Client: The target is the YcgL domain-containing protein Asuc_1390 from Actinobacillus succinogenes: MLCAIYKSKKKDGMYLYIEKRDDFSVLPDSLREAFGIPVFVMLFNLVGKKTLINTDNREVMEQIKQNGFYLQMPKKDDWLFTIEKSCDL

The starting binder is this nanobody, numbered sequentially along the chain: QVQLQESGGGLVQPGGSLRLSCAASGTSYIFLYDGWYRQAPGKERELVASINQGGRTKYAESVEGRFTISRDNVKNTLYLQMNSLKPEDTAMYYCRDYVTDSWGQGTQVTVSS

Backbone model:
Amino acid sequence: MLCAIYKSKKKDGMYLYIEKRDDFSVLPDSLREAFGIPVFVMLFNLVGKKTLINTDNREVMEQIKQNGFYLQMPKKDDWLFTIEKSCDL
Amino acid sequence: QVQLQESGGGLVQPGGSLRLSCAASGTSYIFLYDGWYRQAPGKERELVASINQGGRTKYAESVEGRFTISRDNVKNTLYLQMNSLKPEDTAMYYCRDYVTDSWGQGTQVTVSS
């Protein structure tokens, strides 16, 4: 499976993976608005030997098949899966 | 203009169960990276549970084994199943969407005998 990868101009570190280049019709309106202007990065072969930085090729393929896209959150948001300190300042 | 609204809160006896729901309105929507938070009077808001796009979940230690975060992509609804409720679980519960940076309005959960 070949995918097109875009970065968000609006949210640094956020990337979008879709199967068909420039076909953003697969995105819900809420995601399209939150992502902002997509900037093309590359085409990537998800079944090749090369691996993605900060993500899993298999997970990306599964999500594209299920939802039509895969959204990669910024690495700084890894804390989403840890217990937050009670300081939310 | 996404608006999130929680429902399913209420008054329940210790040991009881509730299921909270979070629904989006205003535009087409999908839950991808989401969490449930709670805030008791006089305390800071705390993360209770989170779920990523692939369905991987994480829980606060105080609720692990009792609470389950999930979503239904057909109904576009985020859930928090709360079992074996304790008085310490009394709080206002909020859903959060990390993609849109949105918060829900909150739903009150009160666990009292």
């Amino acid at each position: 499976m070949l995918c097109a990868i875009y970065k968000s101009k609006k949210k640094d570190g956020m990337y979008l993976y879709i199967e068909k280049r420039d076909d953003f019709s697969v995105l819900p309106d809420s995601l399209r608005e939150a992502f902002g202007i997509p900037v093309f990065v590359m085409l990537f072969n998800l079944v090749g030997k090369k691996t993605l930085i900060n993500t899993d090729n298999r997970e990306v393929m599964e999500q594209i098949k299920q939802n039509g896209f895969y959204l990669q959150m910024p690495k700084k948001d890894d804390w989403l899966f840890t217990i937050e300190k009670s300081c939310d300042l | 203009q996404v608006q999130l609204q929680e429902s399913g809160g209420g008054l329940v006896q210790p040991g009881g169960s509730l299921r909270l729901s979070c629904a989006a309105s205003g535009t087409s929507y999908i839950f991808l990276y989401d969490g449930w938070y709670r805030q008791a009077p006089g305390k800071e808001r705390e993360l209770v549970a989170s779920i990523n796009q692939g369905g991987r979940t994480k829980y606060a230690e105080s609720v692990e084994g009792r609470f389950t975060i999930s979503r239904d992509n057909v109904k576009n609804t985020l859930y928090l199943q709360m079992n074996s409720l304790k008085p310490e679980d009394t709080a206002m519960y909020y859903c959060r969407d990390y993609v849109t940076d949105s918060w829900g309005q909150g739903t009150q959960v009160t666990v009292s005998s």

Consultant: Every structure and binding effect discussed here is computed, not measured.

Client: Is the L32P variant predicted to bind the target worse than the starting design?

Consultant: Yes, far worse. Leu32, in the binder's CDR1, rests against target Phe69 and Leu71, and with proline no reliable binding arrangement emerges. Proline probably shortens the hydrophobic reach and constrains the loop's backbone. The starting design remains the running best.

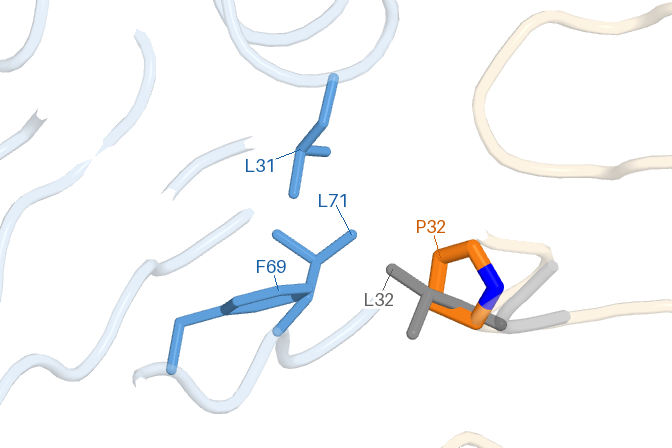
L32P near target Leu31, Phe69 and Leu71, with the old side chain gray, the new one orange and target residues blue. Only one of the repeated predictions is pictured each time, with dashes for its possible hydrogen bonds; the text follows the consensus of the predictions, so the two can differ.

Client: Give a predicted verdict on G54S: tighter, looser, or same binding?

Consultant: About the same. Gly54 in CDR2 only grazes target Glu59 and Gln63, while serine adds a hydrogen bond to Glu59. That bond may merely replace one to water. We keep glycine.

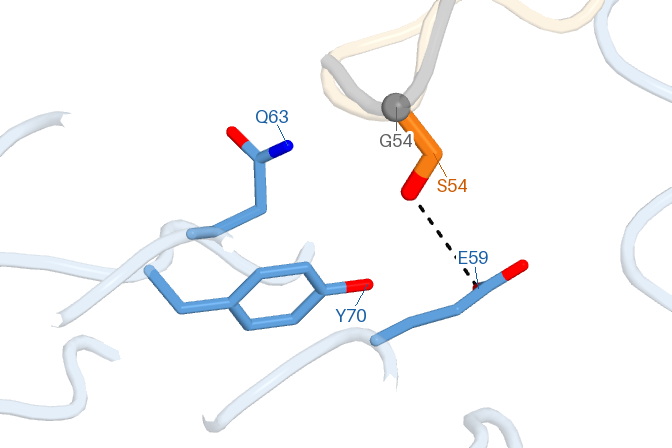
G54S near target Glu59, Gln63 and Tyr70.

Client: Is K58Y expected to be worse at binding than the running best?

Consultant: No, they're comparable. Lys58 in CDR2 has no lasting target contact here. Tyrosine reaches target Ile83, but that hydrophobic contact apparently adds little, so lysine stays.

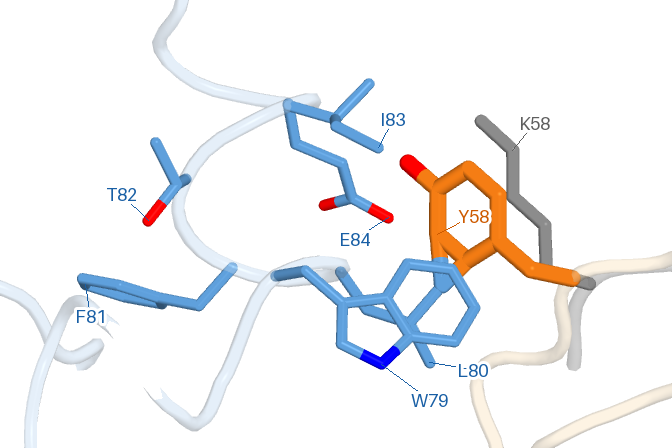
K58Y beside the target stretch from Trp79 to Glu84.

Client: I'm deciding whether to order T27N/Q53R. Should it bind better or worse than the running best?

Consultant: Worse; predicted binding drops. In CDR1, Thr27 hydrogen-bonds to target Asp29, whereas asparagine makes no steady contact, and neighboring binder Ser28 loses bonds too. In CDR2, Gln53 bonds to target Gln63 and the backbone of Phe69 and Leu71. Arginine trades those for a salt bridge to Glu59 and a bond to Tyr70. Either swap could be responsible, and neither is kept.

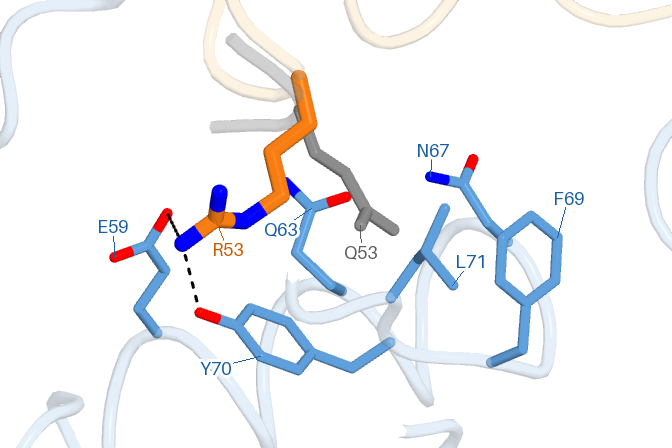
Q53R near target Glu59, Gln63, Phe69, Tyr70 and Leu71.

Client: Does Y29S/D34N leave predicted binding unchanged?

Consultant: Yes, essentially unchanged. In CDR1, serine gives up most of Tyr29's contact with target Ser30, and position 34 has no steady partner as either residue. Binder Ile30 also slips off target Asn67 and Phe69. Those contacts seem dispensable here, but the running best stays as it is.

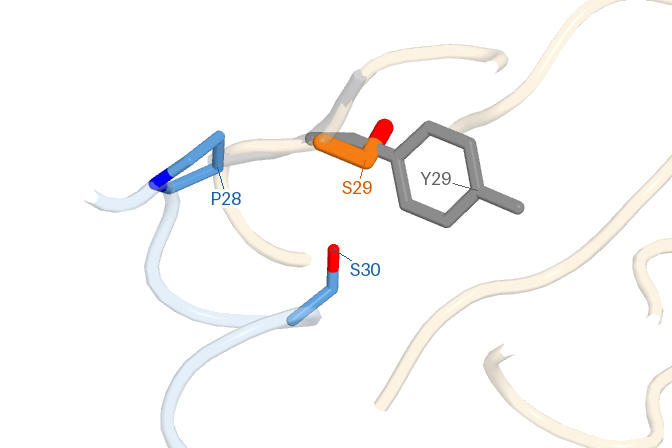
Y29S near target Pro28 and Ser30.

Client: If S50Y were made, would predicted binding suffer?

Consultant: No, it would hold steady. Ser50 in CDR2 bonds to the backbone of target Leu80 and touches Phe81. Tyrosine instead bonds to Asp78 and lies against Trp79. It looks like an even exchange along the same target stretch, and it isn't adopted.

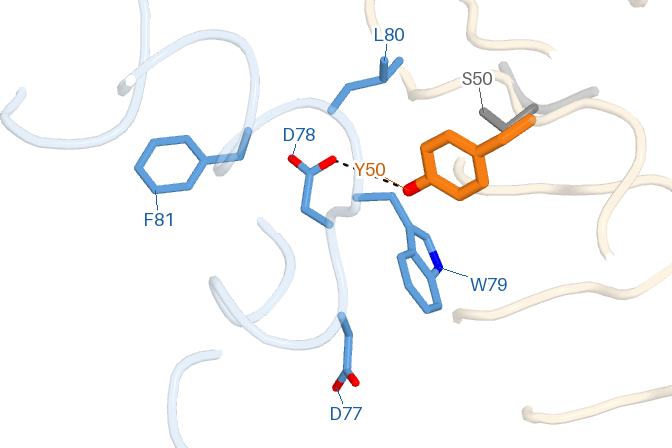
S50Y beside target Asp77, Asp78, Trp79, Leu80 and Phe81.

Client: Is the Y33W variant modelled as a worse binder than the running best?

Consultant: Yes, it is worse. Tyr33 in CDR1 sits against target Leu71 and Met73 and hydrogen-bonds to the Leu71 backbone. Tryptophan keeps Met73 and reaches Trp79 and Leu80, but lets go of Leu71, while binder Ile30 loses target Phe69. A larger ring apparently cannot replace a well-placed hydroxyl, so tyrosine stays.

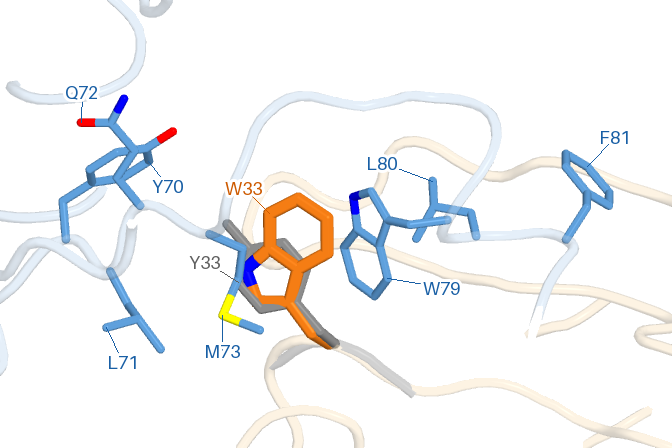
Y33W among target Leu71, Met73, Trp79 and Leu80.

Client: What is the predicted verdict on S28G/Y29A/I30V/K58E: tighter, looser, or the same?

Consultant: Looser. Binder Ser28 bonds to target Asp29 and Ser30, and glycine retains only a backbone bond to Ser30. Ala29 hardly reaches the target, and Val30 keeps target Pro28 but loses Asn67 and Phe69. Glu58 finds a salt bridge to target Lys76, and the binder shifts position. Trimming CDR1 plausibly loosens its hold, though the swaps can't be judged separately. None carries forward.

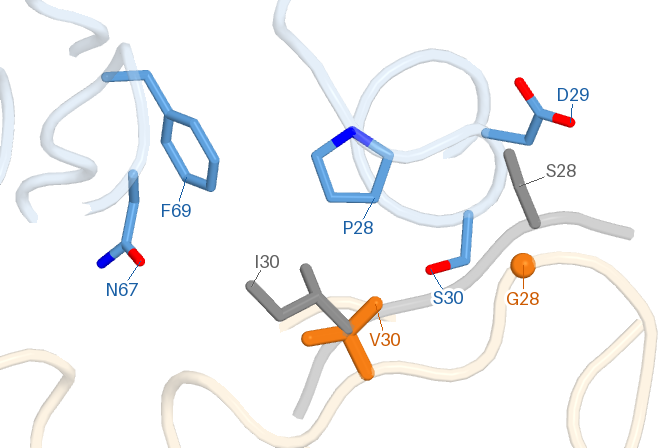
S28G and I30V near target Pro28, Asp29, Ser30, Asn67 and Phe69.

Client: Does Y33E come out worse at binding than the running best in the predictions?

Consultant: Yes, worse. Glutamate still touches target Met73 but loses both the packing and the backbone bond at Leu71, and binder Gln53 loses its bond to target Gln63. A charge probably suits this greasy patch poorly. As with tryptophan, losing the Leu71 attachment accompanies the decline, and we keep tyrosine.

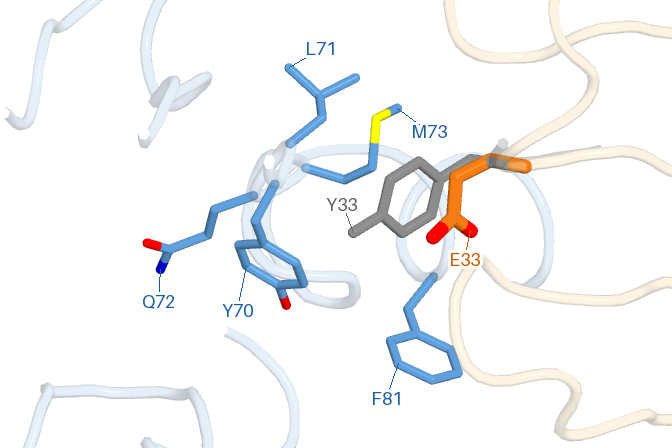
Y33E near target Tyr70, Leu71, Gln72 and Met73.

Client: Suppose I order S28L/G54Q. Is it expected to bind better or worse than the running best?

Consultant: Worse, by the prediction. Leu28 leans on target Asp29 but lacks serine's hydrogen bonds to Asp29 and Ser30, and binder Thr27 loses its Asp29 bond as well. Gln54 adds contact with target Glu59. The lost CDR1 bonds are the likelier cause, although neither swap is isolated. Both are dropped.

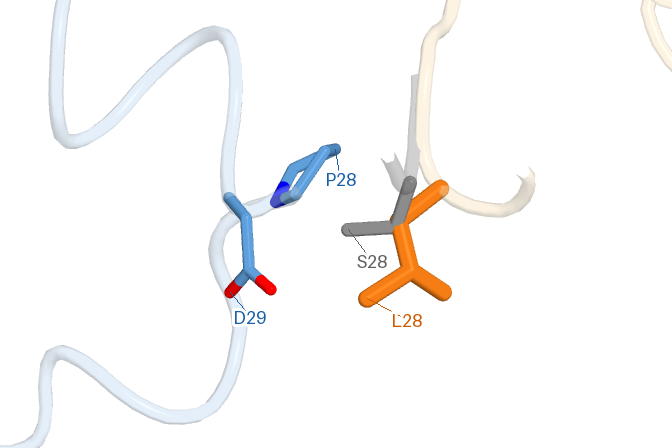
S28L near target Pro28 and Asp29.

Client: Does S50R leave computed binding unchanged?

Consultant: No, predicted binding goes up. Arginine gives up serine's bond to the target Leu80 backbone, reaches the Asp77 backbone, and lies against both Trp79 and Phe81. Binder Asn52 gains a bond to the target Trp79 backbone, though Thr27 and Ile30 lose some contacts. A long side chain with a positive, hydrogen-donating tip plausibly suits this acidic, aromatic stretch. S50R joins the running best.

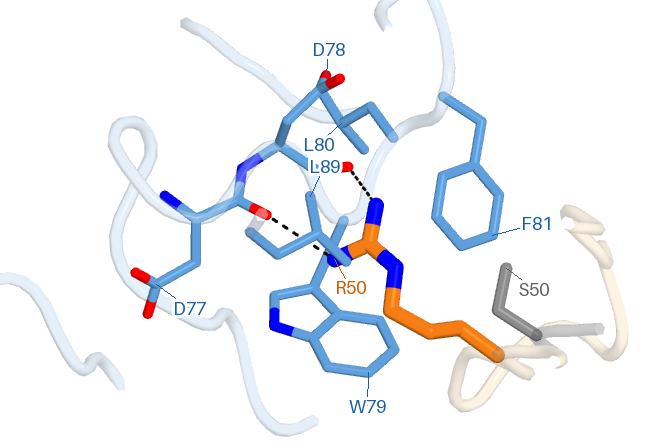
S50R beside target Asp77, Asp78, Trp79, Leu80 and Phe81.

Client: With Q53L, would binding be expected to suffer?

Consultant: Yes, predicted binding suffers. Leucine still fits against target Gln63 and Tyr70, and its backbone bonds to Gln63, but its side chain cannot bond to the backbone of Phe69 and Leu71. Binder Asn52 also loses its bond to target Trp79. Glutamine's amide seems to matter beyond filling space, which fits arginine losing the same backbone bonds. Gln53 stays.

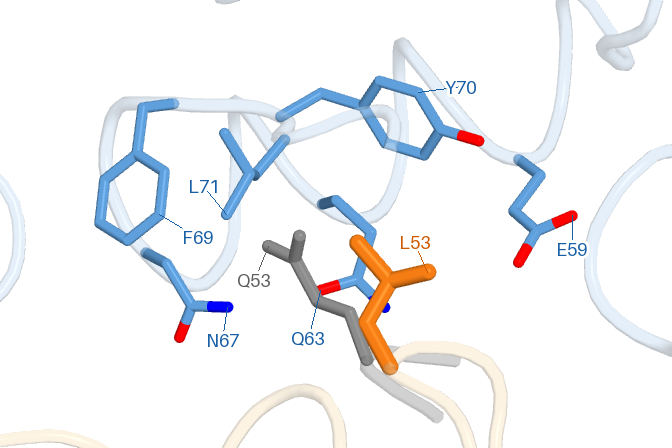
Q53L near target Gln63, Phe69, Tyr70 and Leu71.

Client: Is the R56K/T57A/Y98L/T100R variant predicted to be worse than the running best?

Consultant: Yes, far worse. In CDR2, Arg56 rests on target Phe81 and Thr57 brushes it, while their replacements have no steady contact. In CDR3, Leu98 still meets target Trp79, and Arg100 adds a bond to target Ser30. Meanwhile binder Ser28 loses bonds to target Asp29 and Ser30. Weakening both CDR1 and CDR2 may explain the drop, but no single swap can be blamed, and all are discarded.

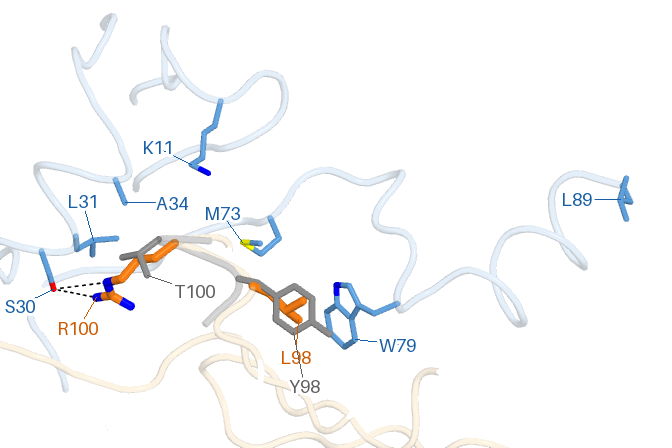
T100R and Y98L with target Lys11, Ser30, Leu31, Met73 and Trp79.

Client: Your predicted verdict on S28E/Y29S: tighter, looser, or same?

Consultant: Tighter. Glu28 loses serine's side-chain bonds, but its backbone bonds to both target Asp29 and Ser30, and it touches Pro28. Binder Thr27 gains contact with target Asp29, while Ser29 only skims the surface. Main-chain pairing may be what counts, since the glycine and leucine variants had less of it. Still, Glu28 puts a negative charge near target Asp29, so the contacts don't fully explain the gain. Both swaps enter the running best.

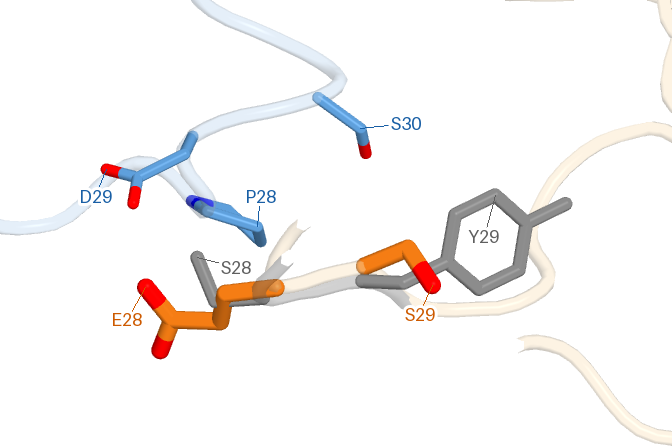
S28E and Y29S near target Pro28, Asp29 and Ser30.

Client: Is D34F/Q53E expected to bind worse than the running best?

Consultant: Yes, far worse, and no dependable complex is predicted. Binder Asp34 only brushes target Trp79, and phenylalanine adds considerable bulk there. Glutamate at 53 lacks the amide hydrogens that glutamine can donate to the target backbone. Either could disrupt the fit, and neither is retained.

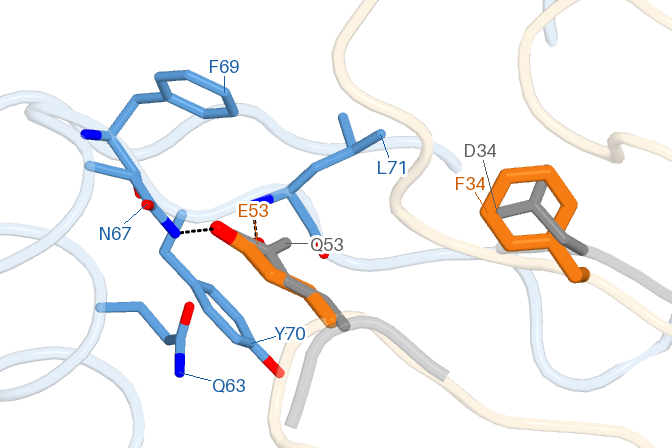
Q53E and D34F with target Gln63, Asn67, Phe69, Tyr70 and Leu71.

Client: I'm weighing an order of L32M/R50M/I51S/N52I. Should it bind better or worse than the running best?

Consultant: Far worse, as predicted. Met32 keeps target Phe69 and adds Leu71, but CDR2 loses much of its grip. Arg50 bonds to the backbone of target Asp77 and Asp78 and lies against Trp79 and Phe81, whereas methionine holds nothing steadily. Ser51 loses a faint contact, Ile52 lacks asparagine's bond to target Trp79, and binder Lys58 loses the salt bridge it now makes with target Asp78. The CDR2 losses probably dominate. We keep the running best.

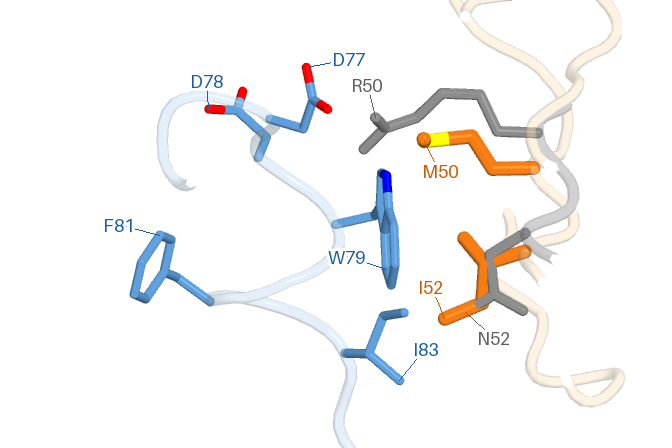
R50M and N52I near target Asp77, Asp78, Trp79, Phe81 and Ile83.

Client: Does D34N/N52S/K58R/V99I leave modelled binding unchanged?

Consultant: No, predicted binding goes up. Arg58 exchanges lysine's salt bridge with target Asp78 for bonds to the backbone of Phe81 and Ile83. In CDR3, Ile99 keeps valine's backbone bond to target Lys11 and contact with Leu71, and also reaches Leu31. Binder Arg56 gains a salt bridge to target Asp56 and contact with Leu80. Asn34 stays marginal, and Ser52 gives up the bond to target Trp79. The arginines and the fuller hydrophobic fit are plausible contributors, but credit belongs to the set, which joins the running best.

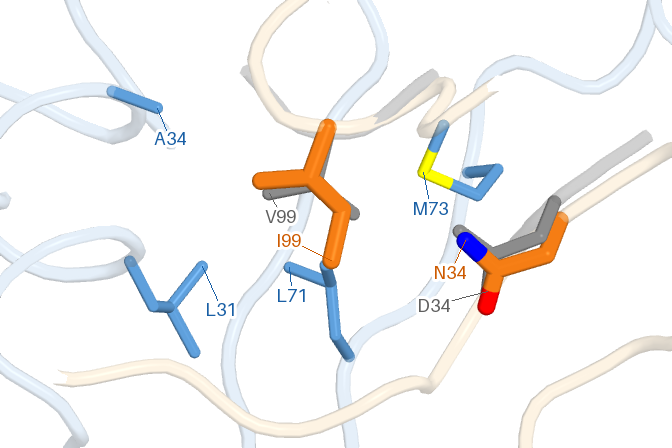
V99I and D34N with target Leu31, Ala34, Leu71 and Met73.

Client: If I51L were made, would predicted binding suffer?

Consultant: No, it would hold steady. Either side chain at this CDR2 position only grazes target Trp79, though binder Ser52 settles closer to that ring in the variant. A conservative swap at the margin seems to matter little, and isoleucine stays.

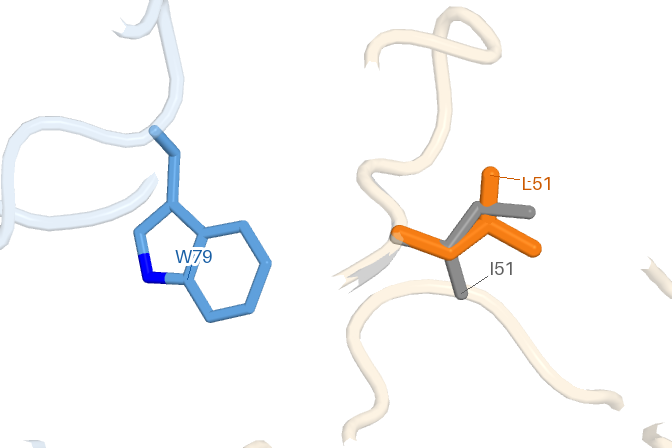
I51L near target Trp79.

Client: Is the L32R/I99F/T100L/D101L variant predicted to bind worse than the running best?

Consultant: Yes, far worse, with no trustworthy placement on the target. Arg32 brings a charge to where leucine meets target Phe69, and Phe99 may crowd target Leu31 and Leu71. Leu100 replaces a threonine that hardly touches the target, while Leu101 cannot form aspartate's salt bridge with target Lys11. These are only possible causes, and none of the swaps is kept.

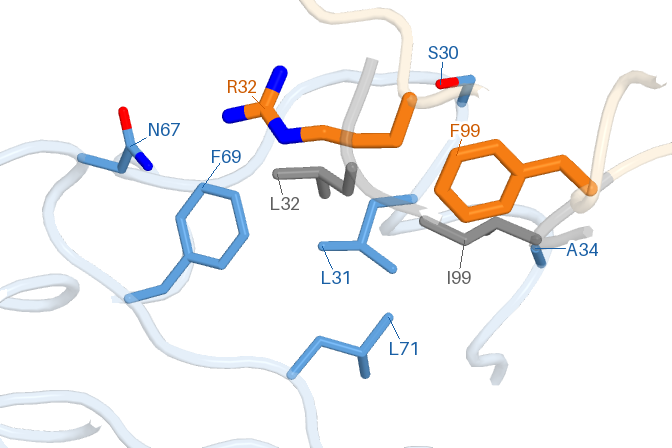
I99F and L32R, laid onto the earlier design's pose, near target Leu31, Phe69 and Leu71.

Client: Which design is best overall?

Consultant: The one carrying S28E/Y29S/D34N/S50R/N52S/K58R/V99I. It is predicted to bind far better than the start, with a confidently modelled interface.

Its sequence is: QVQLQESGGGLVQPGGSLRLSCAASGTESIFLYNGWYRQAPGKERELVARISQGGRTRYAESVEGRFTISRDNVKNTLYLQMNSLKPEDTAMYYCRDYITDSWGQGTQVTVSS

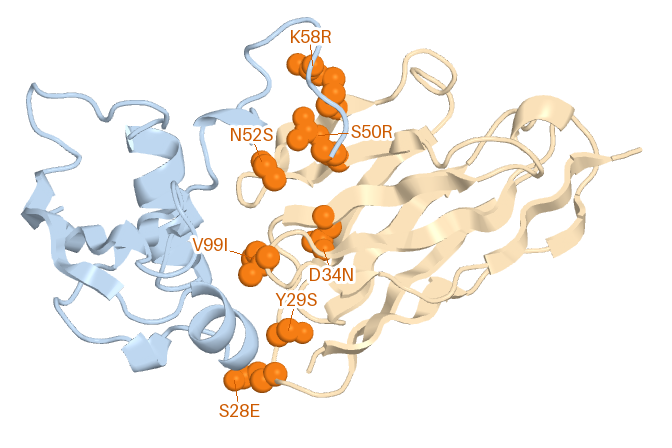
The whole final complex, with the target pale blue, the binder pale orange and side chains that differ from the start as orange spheres.

Client: So what does this target want from a binder?

Consultant: The predictions favor hydrophobic contact combined with hydrogen bonds to the target's backbone. Around the target strand spanning Tyr70 to Gln72, that means binder Tyr33 and Gln53, both bonding to the Leu71 backbone, with Ile30 and Leu32 covering Phe69.

Along target Asp77 to Ile83, they favor long side chains that can lie against Trp79 or Phe81 and donate hydrogen bonds. Arginine at binder position 50 is the one gain traced to a single swap. Arg56 and Arg58 play similar roles, and Tyr98 also meets Trp79.

Elsewhere, they favor main-chain pairing between binder position 28 and target Asp29 and Ser30, an aliphatic residue at 99 against target Leu31 and Leu71, and Asp101 opposite target Lys11, though this evidence comes from combined swaps. Binder positions 29, 51 and 54 look more tolerant.

The predictions argue against proline at 32, tryptophan or glutamate at 33, and leucine at 53. Less certainly, they argue against a charge at 53, trimming CDR1 wholesale, or stripping hydrogen-bond donors from CDR2. An extra contact at the margin brings little predicted benefit, so the backbone bonds to the central strand deserve protection first.